# Nanobody substitutions against a nucleoside diphosphate kinase regulator

The target is the nucleoside diphosphate kinase regulator from Marinilabiliaceae: MAIKQIVQQNGKVFSWNEKAITHKDYDKIMHLLREDVGKAHVSPSSLHRLYLFAVNSVKYDSNDIPKDVVTLNSEVLLANADHQRQLVKIVLPEKIHGRHDISVYSLLGLACIGSRESECLQVQHHNSKQKLFVEKIMFQPEKENVPYL

The starting nanobody, numbered sequentially along its chain, is: QVQLVESGGGLVQAGDSLRLSCAASGRTSDIKMVAWFRQAPGKEREFVAAILRIIGFTYYADSVRGRFTISKDNAKNTVNLRMNSLKSEDTAIYYCAAAENDPGPLYNRPELYDYWGQGTQVTVSS

The two are predicted to dock like this:
Amino acid sequence: MAIKQIVQQNGKVFSWNEKAITHKDYDKIMHLLREDVGKAHVSPSSLHRLYLFAVNSVKYDSNDIPKDVVTLNSEVLLANADHQRQLVKIVLPEKIHGRHDISVYSLLGLACIGSRESECLQVQHHNSKQKLFVEKIMFQPEKENVPYL
Amino acid sequence: QVQLVESGGGLVQAGDSLRLSCAASGRTSDIKMVAWFRQAPGKEREFVAAILRIIGFTYYADSVRGRFTISKDNAKNTVNLRMNSLKSEDTAIYYCAAAENDPGPLYNRPELYDYWGQGTQVTVSS
């Protein structure tokens, strides 16, 4: 799939290929957002970013989502510009238990969810901006026929 | 299987600076977040600062923002806390903590950190 780049205000480069989500993950995320609105334990900006991801992403049935899309409970190898790597699993906040788990509300979780394998992400926090690479999807529930995870 | 050793504590005067270091050893490749917490006598352990290892983004408690700086040194596998303009209320045992997960907004909760150092005393006299 070819990825077209769109330059927007402030010179940021964005992929014009829309992020992708399954209907199941959309429902889980919308439920999470409804429960967390107005709660002190999550920032309004994190809520807003996750909401925009969910509503703006292309929706797929679990059987049809491309195998190279980062979905909830996907295990993903991330790399930074210095070639340091970390394995992460993107989960709902209540599912944080194991090694490698990152919340879908985390900066890395928000950047990675719905992204494609081999994509270079620009992650921003306040005035800092850093590159992060989706080097490889090690496990995707939908590809492995366990989308109910 | 991760060990954290703090160093750099001591007795200083108000207005002075100190630099704390946290050296990590063992299986450190899975560490996502490193944080500093502190505990003054008779108080609960409180969050000071954290750094997200892979991309270096930082978080600070309001009480230290602008005075303290957390940074990482990849070559030495250390995380440092530079403390400027120290006040008597900064007197505490400072603990390094590390987590193998990333709880997002809950980074300031000590119960979400898997490994802890023994602490280093910082005492600020007036």

All structures and binding outcomes here are computed predictions, not assay measurements.

## Round 1: P105S

P105S, in CDR3, is predicted to impair binding. The binder's proline rests against target Val42 and Tyr105, whereas serine hydrogen-bonds to the backbone of target His41. Binder Glu100 also loses its backbone bond to target His100. In this version of the loop, the new bond apparently cannot repay these losses. The starting design remains the incumbent, the best so far.

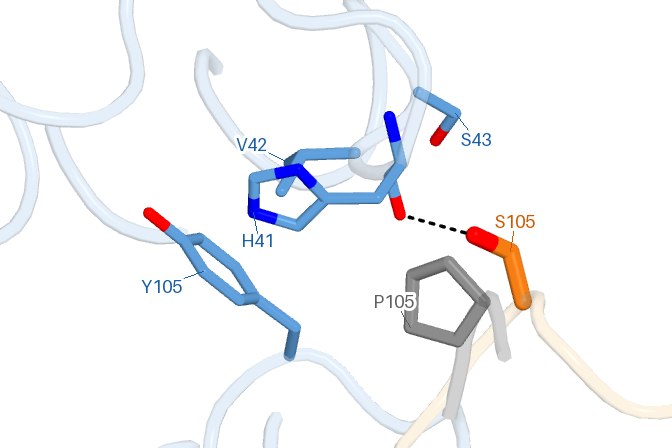
P105S near target His41, Val42 and Tyr105, with the old side chain gray, the new one orange and target residues blue. These views use one predicted model apiece and draw its polar contacts as dashes; the text counts only contacts that most of the models share.

## Round 2: P103D

P103D is predicted to impair binding severely. This CDR3 proline only grazes target Ile96 and Ser103, yet with aspartate the nanobody cannot be placed reliably. Such slight contacts do not explain the result, which may depend on the surrounding loop. The substitution is dropped.

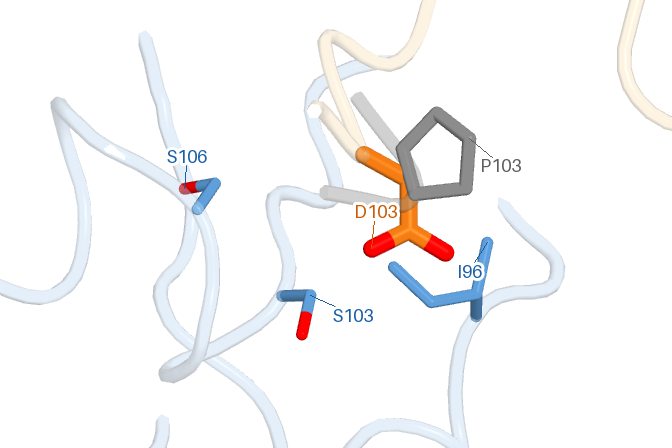
P103D laid onto the incumbent's pose, near target Ile96, Ser103 and Ser106.

## Round 3: P103N

At the same position, P103N is predicted to improve binding. Asparagine lies more fully against target Ile96 than proline does. Binder Asn101 gains a hydrogen bond to the backbone of target Gly98, and binder Asp102 reaches target Ser106. A resettled CDR3 seems to outweigh the loss of the Glu100 backbone bond and of Asn101's contact with target Asp101. This variant becomes the incumbent.

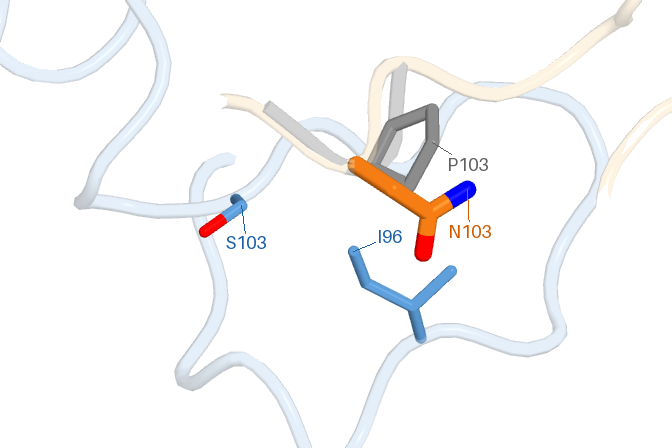
P103N beside target Ile96 and Ser103.

## Round 4: I31K

A large predicted impairment of binding follows from I31K, in CDR1. The isoleucine bonds to target Gln86 through its backbone, which lysine could also do, yet no reliable complex emerges. The contacts leave this unexplained, though the isoleucine may support the loop's shape. Ile31 stays.

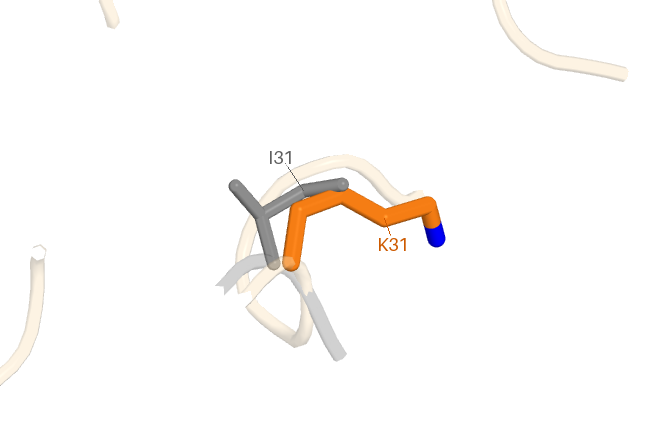
I31K, with no target residue close enough to be drawn.

## Round 5: I54N + N101D

Together, I54N + N101D are predicted to impair binding sharply, leaving the pose uncertain. In the incumbent, CDR2 Ile54 lies against target Leu78, Asn80 and Gln86, while CDR3 Asn101 contacts target Ile96 and Gly98. The pair removes a hydrophobic side chain and adds negative charge near target Asp101. Either could be responsible, and neither substitution is kept.

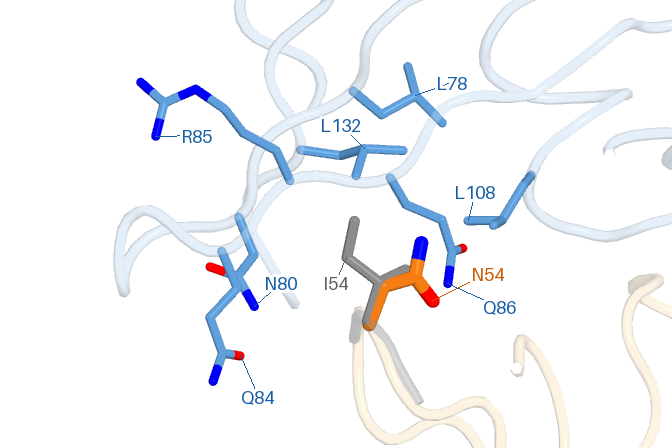
I54N laid onto the incumbent's pose, among target Leu78, Asn80, Gln86 and Leu132.

## Round 6: T58R + G104S

T58R + G104S is also predicted to impair binding greatly. In CDR2, Thr58 makes a backbone hydrogen bond to target His125, but arginine finds no stable partner. In CDR3, serine turns glycine's glancing contacts into packing and a hydrogen bond with target Leu107.

The pose shifts, bringing binder Tyr59 and Pro105 new interactions with His125 but costing CDR1 contacts with target Gln86 and His100. Local gains apparently fail to offset the displacement, and the incumbent stands.

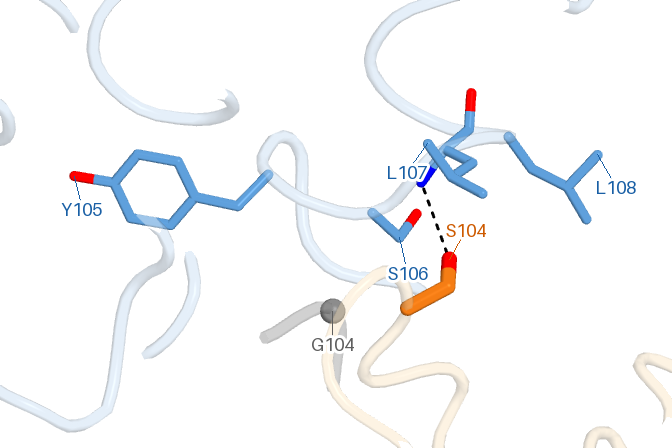
G104S beside target Tyr105, Ser106, Leu107 and Leu108.

## Round 7: F57D

F57D, in CDR2, is predicted to impair binding drastically. The phenylalanine ring spans Leu107 on a target helix and Val123, Gln124, His125, Ser128 and Gln130 on target strands. With aspartate, there is no dependable pose. A short, charged side chain probably cannot cover this surface and is costly to bury there, so Phe57 is retained.

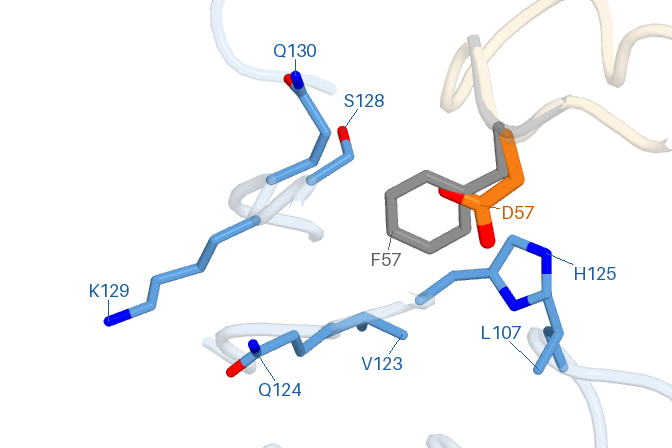
F57D laid onto the incumbent's pose, near target Leu107, Val123, His125 and Gln130.

## Round 8: K32I + E100T

Predicted binding improves with K32I + E100T. In CDR1, isoleucine keeps lysine's contact with target His100 but leaves Gln86. In CDR3, threonine keeps glutamate's contact with target Arg99 and restores the backbone bond to His100.

Binder Arg53 now hydrogen-bonds to target Gln86 and the Arg85 backbone, while binder Ile31 loses its bond to Gln86. Removing the lysine may make room for Arg53, and threonine may favor an extended backbone, but their effects cannot be separated. Both pass into the new incumbent.

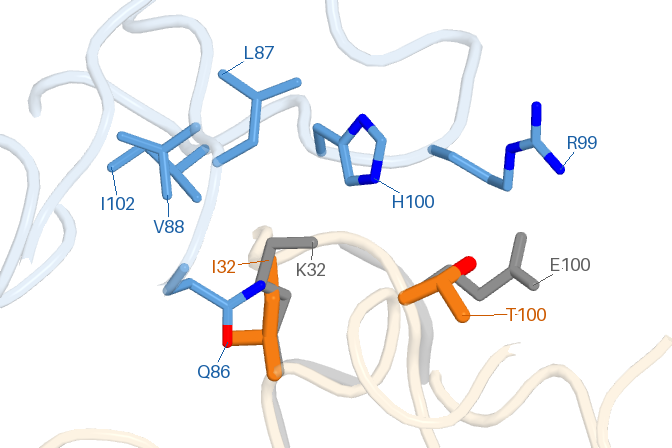
K32I + E100T near target Gln86, Arg99 and His100.

## Round 9: I54L

I54L leaves predicted binding essentially unchanged. Leucine preserves the backbone bond to target Asn80 and the packing against Arg85 and Gln86, while trading target Gln84, Leu108 and Leu132 for Leu78 and Ala79. The site seems to accept either aliphatic shape. The incumbent keeps Ile54.

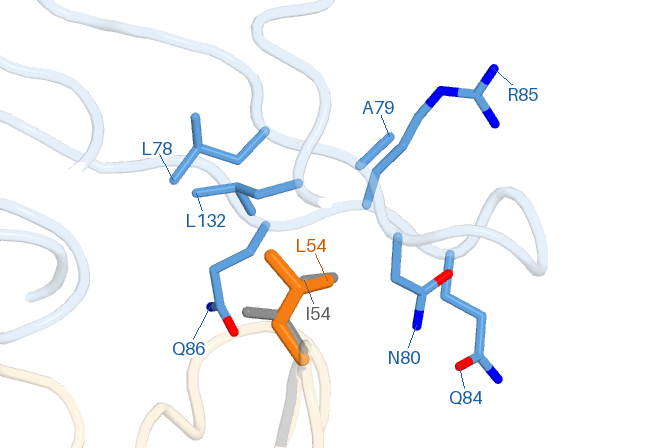
I54L among target Leu78, Ala79, Asn80, Gln86 and Leu132.

## Round 10: I55V + P105S

I55V + P105S is predicted to improve binding. The smaller CDR2 valine still meets target Val123, and exchanges target Leu108 and Leu132 for Gln130. Binder Pro105 by now only skims target Ser43 and Ser46, and serine only skims His41.

P105S is unfavorable in round 1, but here the proline has little packing to lose, which may explain why serine is tolerated. The source of the gain is unresolved, and both substitutions are carried forward.

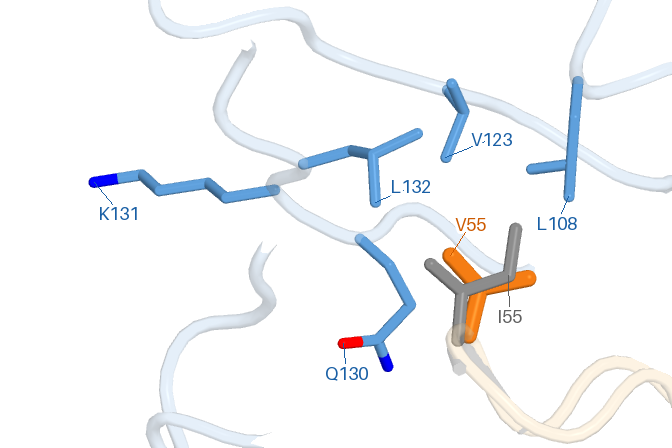
I55V beside target Leu108, Val123, Gln130 and Leu132.

## Round 11: D30N + R53Y

The pair D30N + R53Y is predicted to impair binding heavily. Asparagine in CDR1 keeps aspartate's hydrogen bond to target His100 but forfeits the salt bridge to Arg99. Tyrosine in CDR2 makes no lasting contact, whereas arginine bonds to target Arg85 and Gln86. Either polar loss could account for the decline, and the incumbent is unchanged.

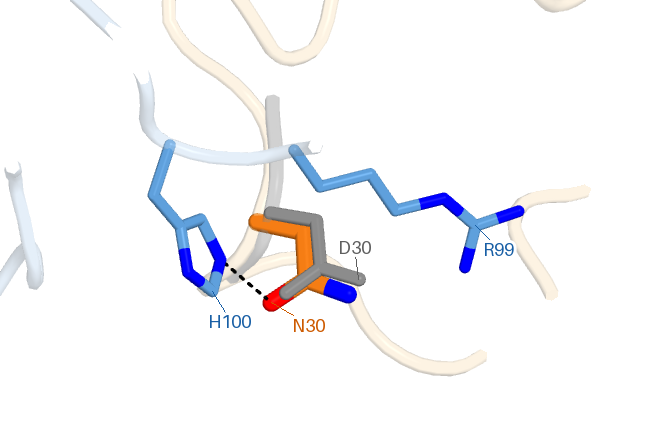
D30N beside target Arg99 and His100.

## Round 12: D30S + I54N

With D30S + I54N, predicted binding is again badly impaired, and no trustworthy pose remains. Serine cannot form a salt bridge with target Arg99, and asparagine is a poor chemical match for target Leu108 and Leu132. Both positions have featured in earlier unfavorable pairs, which is suggestive but isolates neither. The pair is discarded.

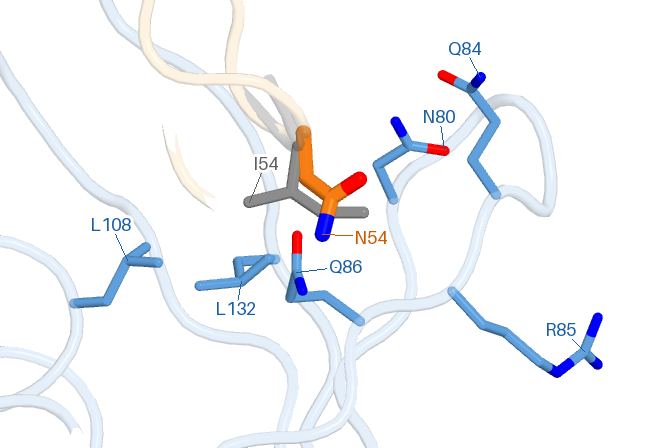
I54N laid onto the incumbent's pose, near target Asn80, Gln86, Leu108 and Leu132.

## Round 13: S29Q + D102K

S29Q + D102K is predicted to impair binding substantially. Glutamine in CDR1 preserves serine's backbone bond to target Gln86. Lysine in CDR3 preserves aspartate's backbone pairing with target Asp101 and Ser103, but loses the packing against Ile102 and Ser106. Binder Val55 also leaves target Val123. Lost packing or reversed charge may be the cause, though S29Q could contribute. Neither is adopted.

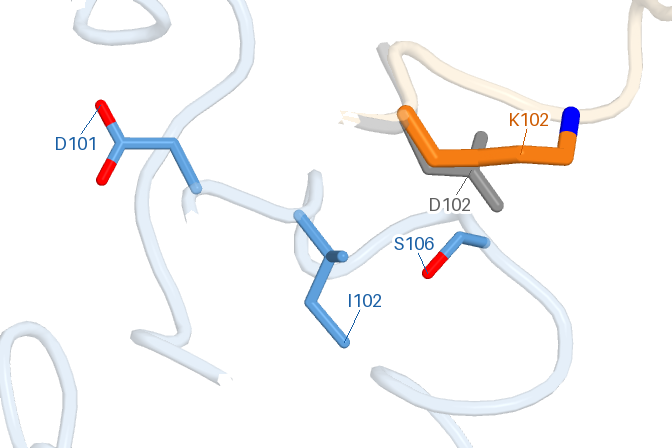
D102K beside target Asp101, Ile102 and Ser106.

## Round 14: N101Y

N101Y is predicted to make little difference to binding. Asparagine contacts target Ile96 and Asp101, while tyrosine contacts only Ile96. This CDR3 position apparently has room for a ring but draws no benefit from it, so the incumbent retains Asn101.

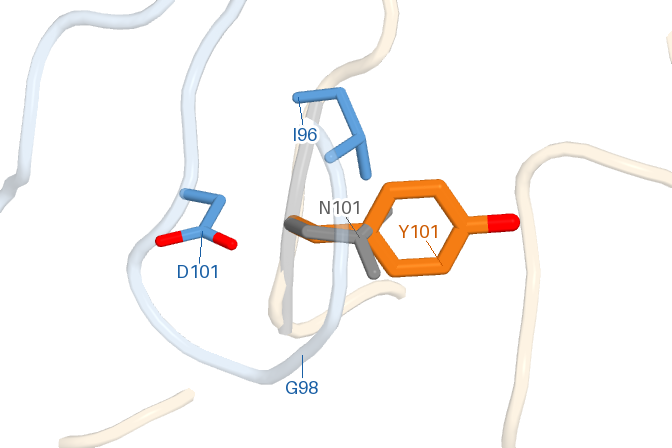
N101Y near target Ile96, Gly98 and Asp101.

## Round 15: I32Q + I54F

I32Q + I54F is predicted to impair binding by a wide margin. Glutamine exchanges isoleucine's packing against target His100 for a hydrogen bond to Gln86. Phenylalanine keeps the backbone bond to target Asn80 and reaches Leu78 and Ala79, but leaves Gln84 and Leu132.

Binder Leu52, Arg53 and Val55 all lose contacts. The ring may crowd CDR2, or glutamine may compete with Arg53 around Gln86. Both substitutions are rejected.

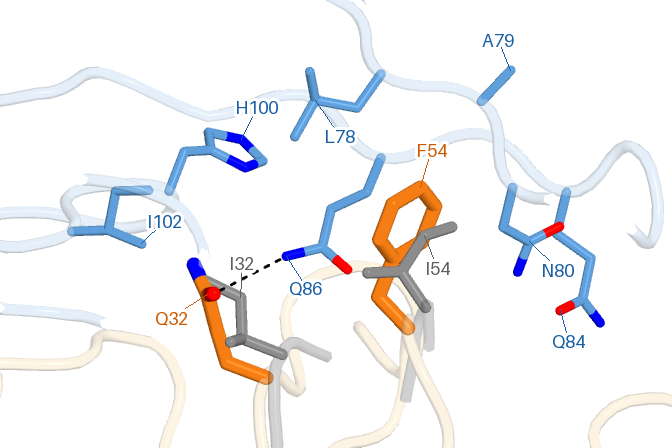
I32Q + I54F near target Leu78, Asn80, Gln86 and His100.

## Round 16: N101S + N103D

Binding is predicted to stay about level with N101S + N103D. Serine loosens the contact with target Ile96 and Asp101, and aspartate, like the asparagine it replaces, only brushes target Ile96 and Ser103. Aspartate at binder position 103 is thus tolerated here, unlike in round 2, presumably because the surrounding sequence differs. The incumbent is kept.

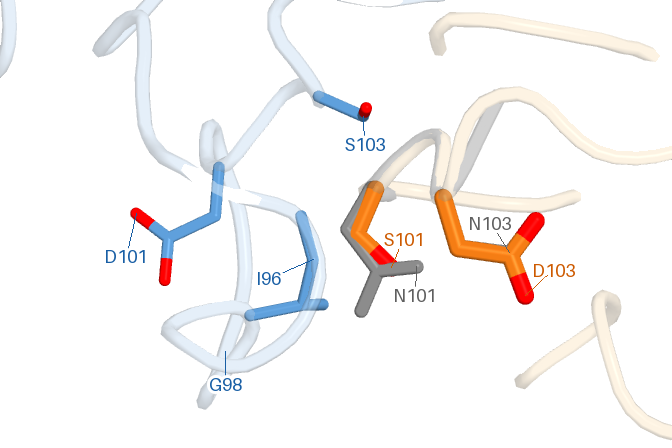
N101S + N103D near target Ile96, Gly98, Asp101 and Ser103.

## The resulting design

The best design is the incumbent from round 10, carrying K32I + I55V + E100T + P103N + P105S. Its interface is modelled with confidence, and it is predicted to bind far better than the starting nanobody.

Its sequence is: QVQLVESGGGLVQAGDSLRLSCAASGRTSDIIMVAWFRQAPGKEREFVAAILRIVGFTYYADSVRGRFTISKDNAKNTVNLRMNSLKSEDTAIYYCAAATNDNGSLYNRPELYDYWGQGTQVTVSS

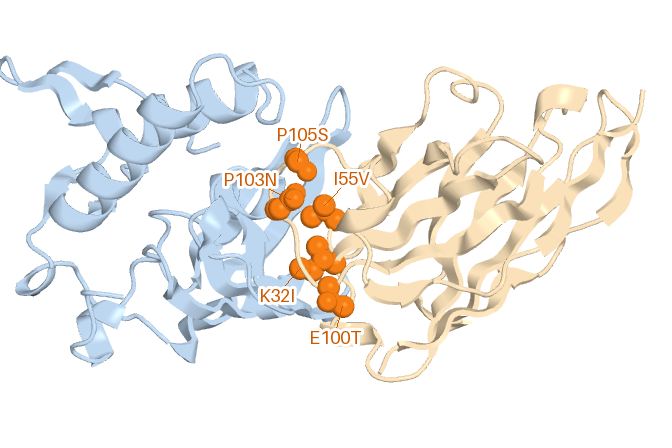
The final complex, with the target pale blue, the binder pale orange and side chains that differ from the start shown as orange spheres.

## What the target asks of a binder

In CDR2, the predictions favor hydrophobic coverage: aromatic Phe57 across target Leu107, Val123 and His125, isoleucine or leucine at position 54, and a compact aliphatic residue at 55. Aspartate at 57 is strongly disfavored, while the evidence against asparagine or phenylalanine at 54 comes only from pairs.

Around this patch, they favor acidic Asp30 facing target Arg99, Arg53 donating hydrogen bonds to target Arg85 and Gln86, and Ile32 against target His100, again on paired evidence. Binder Ile31 is better kept than changed to lysine.

In CDR3, the favored arrangement has binder Thr100 and Asp102 pairing through their backbones with target His100, Asp101 and Ser103. Lysine at binder position 102 is suspect, position 101 accepts varied neutral side chains, and positions 103 and 105 depend on context, with asparagine and serine in the best design. Throughout, the predictions discourage gaining a new hydrogen bond at the expense of established packing or the overall pose.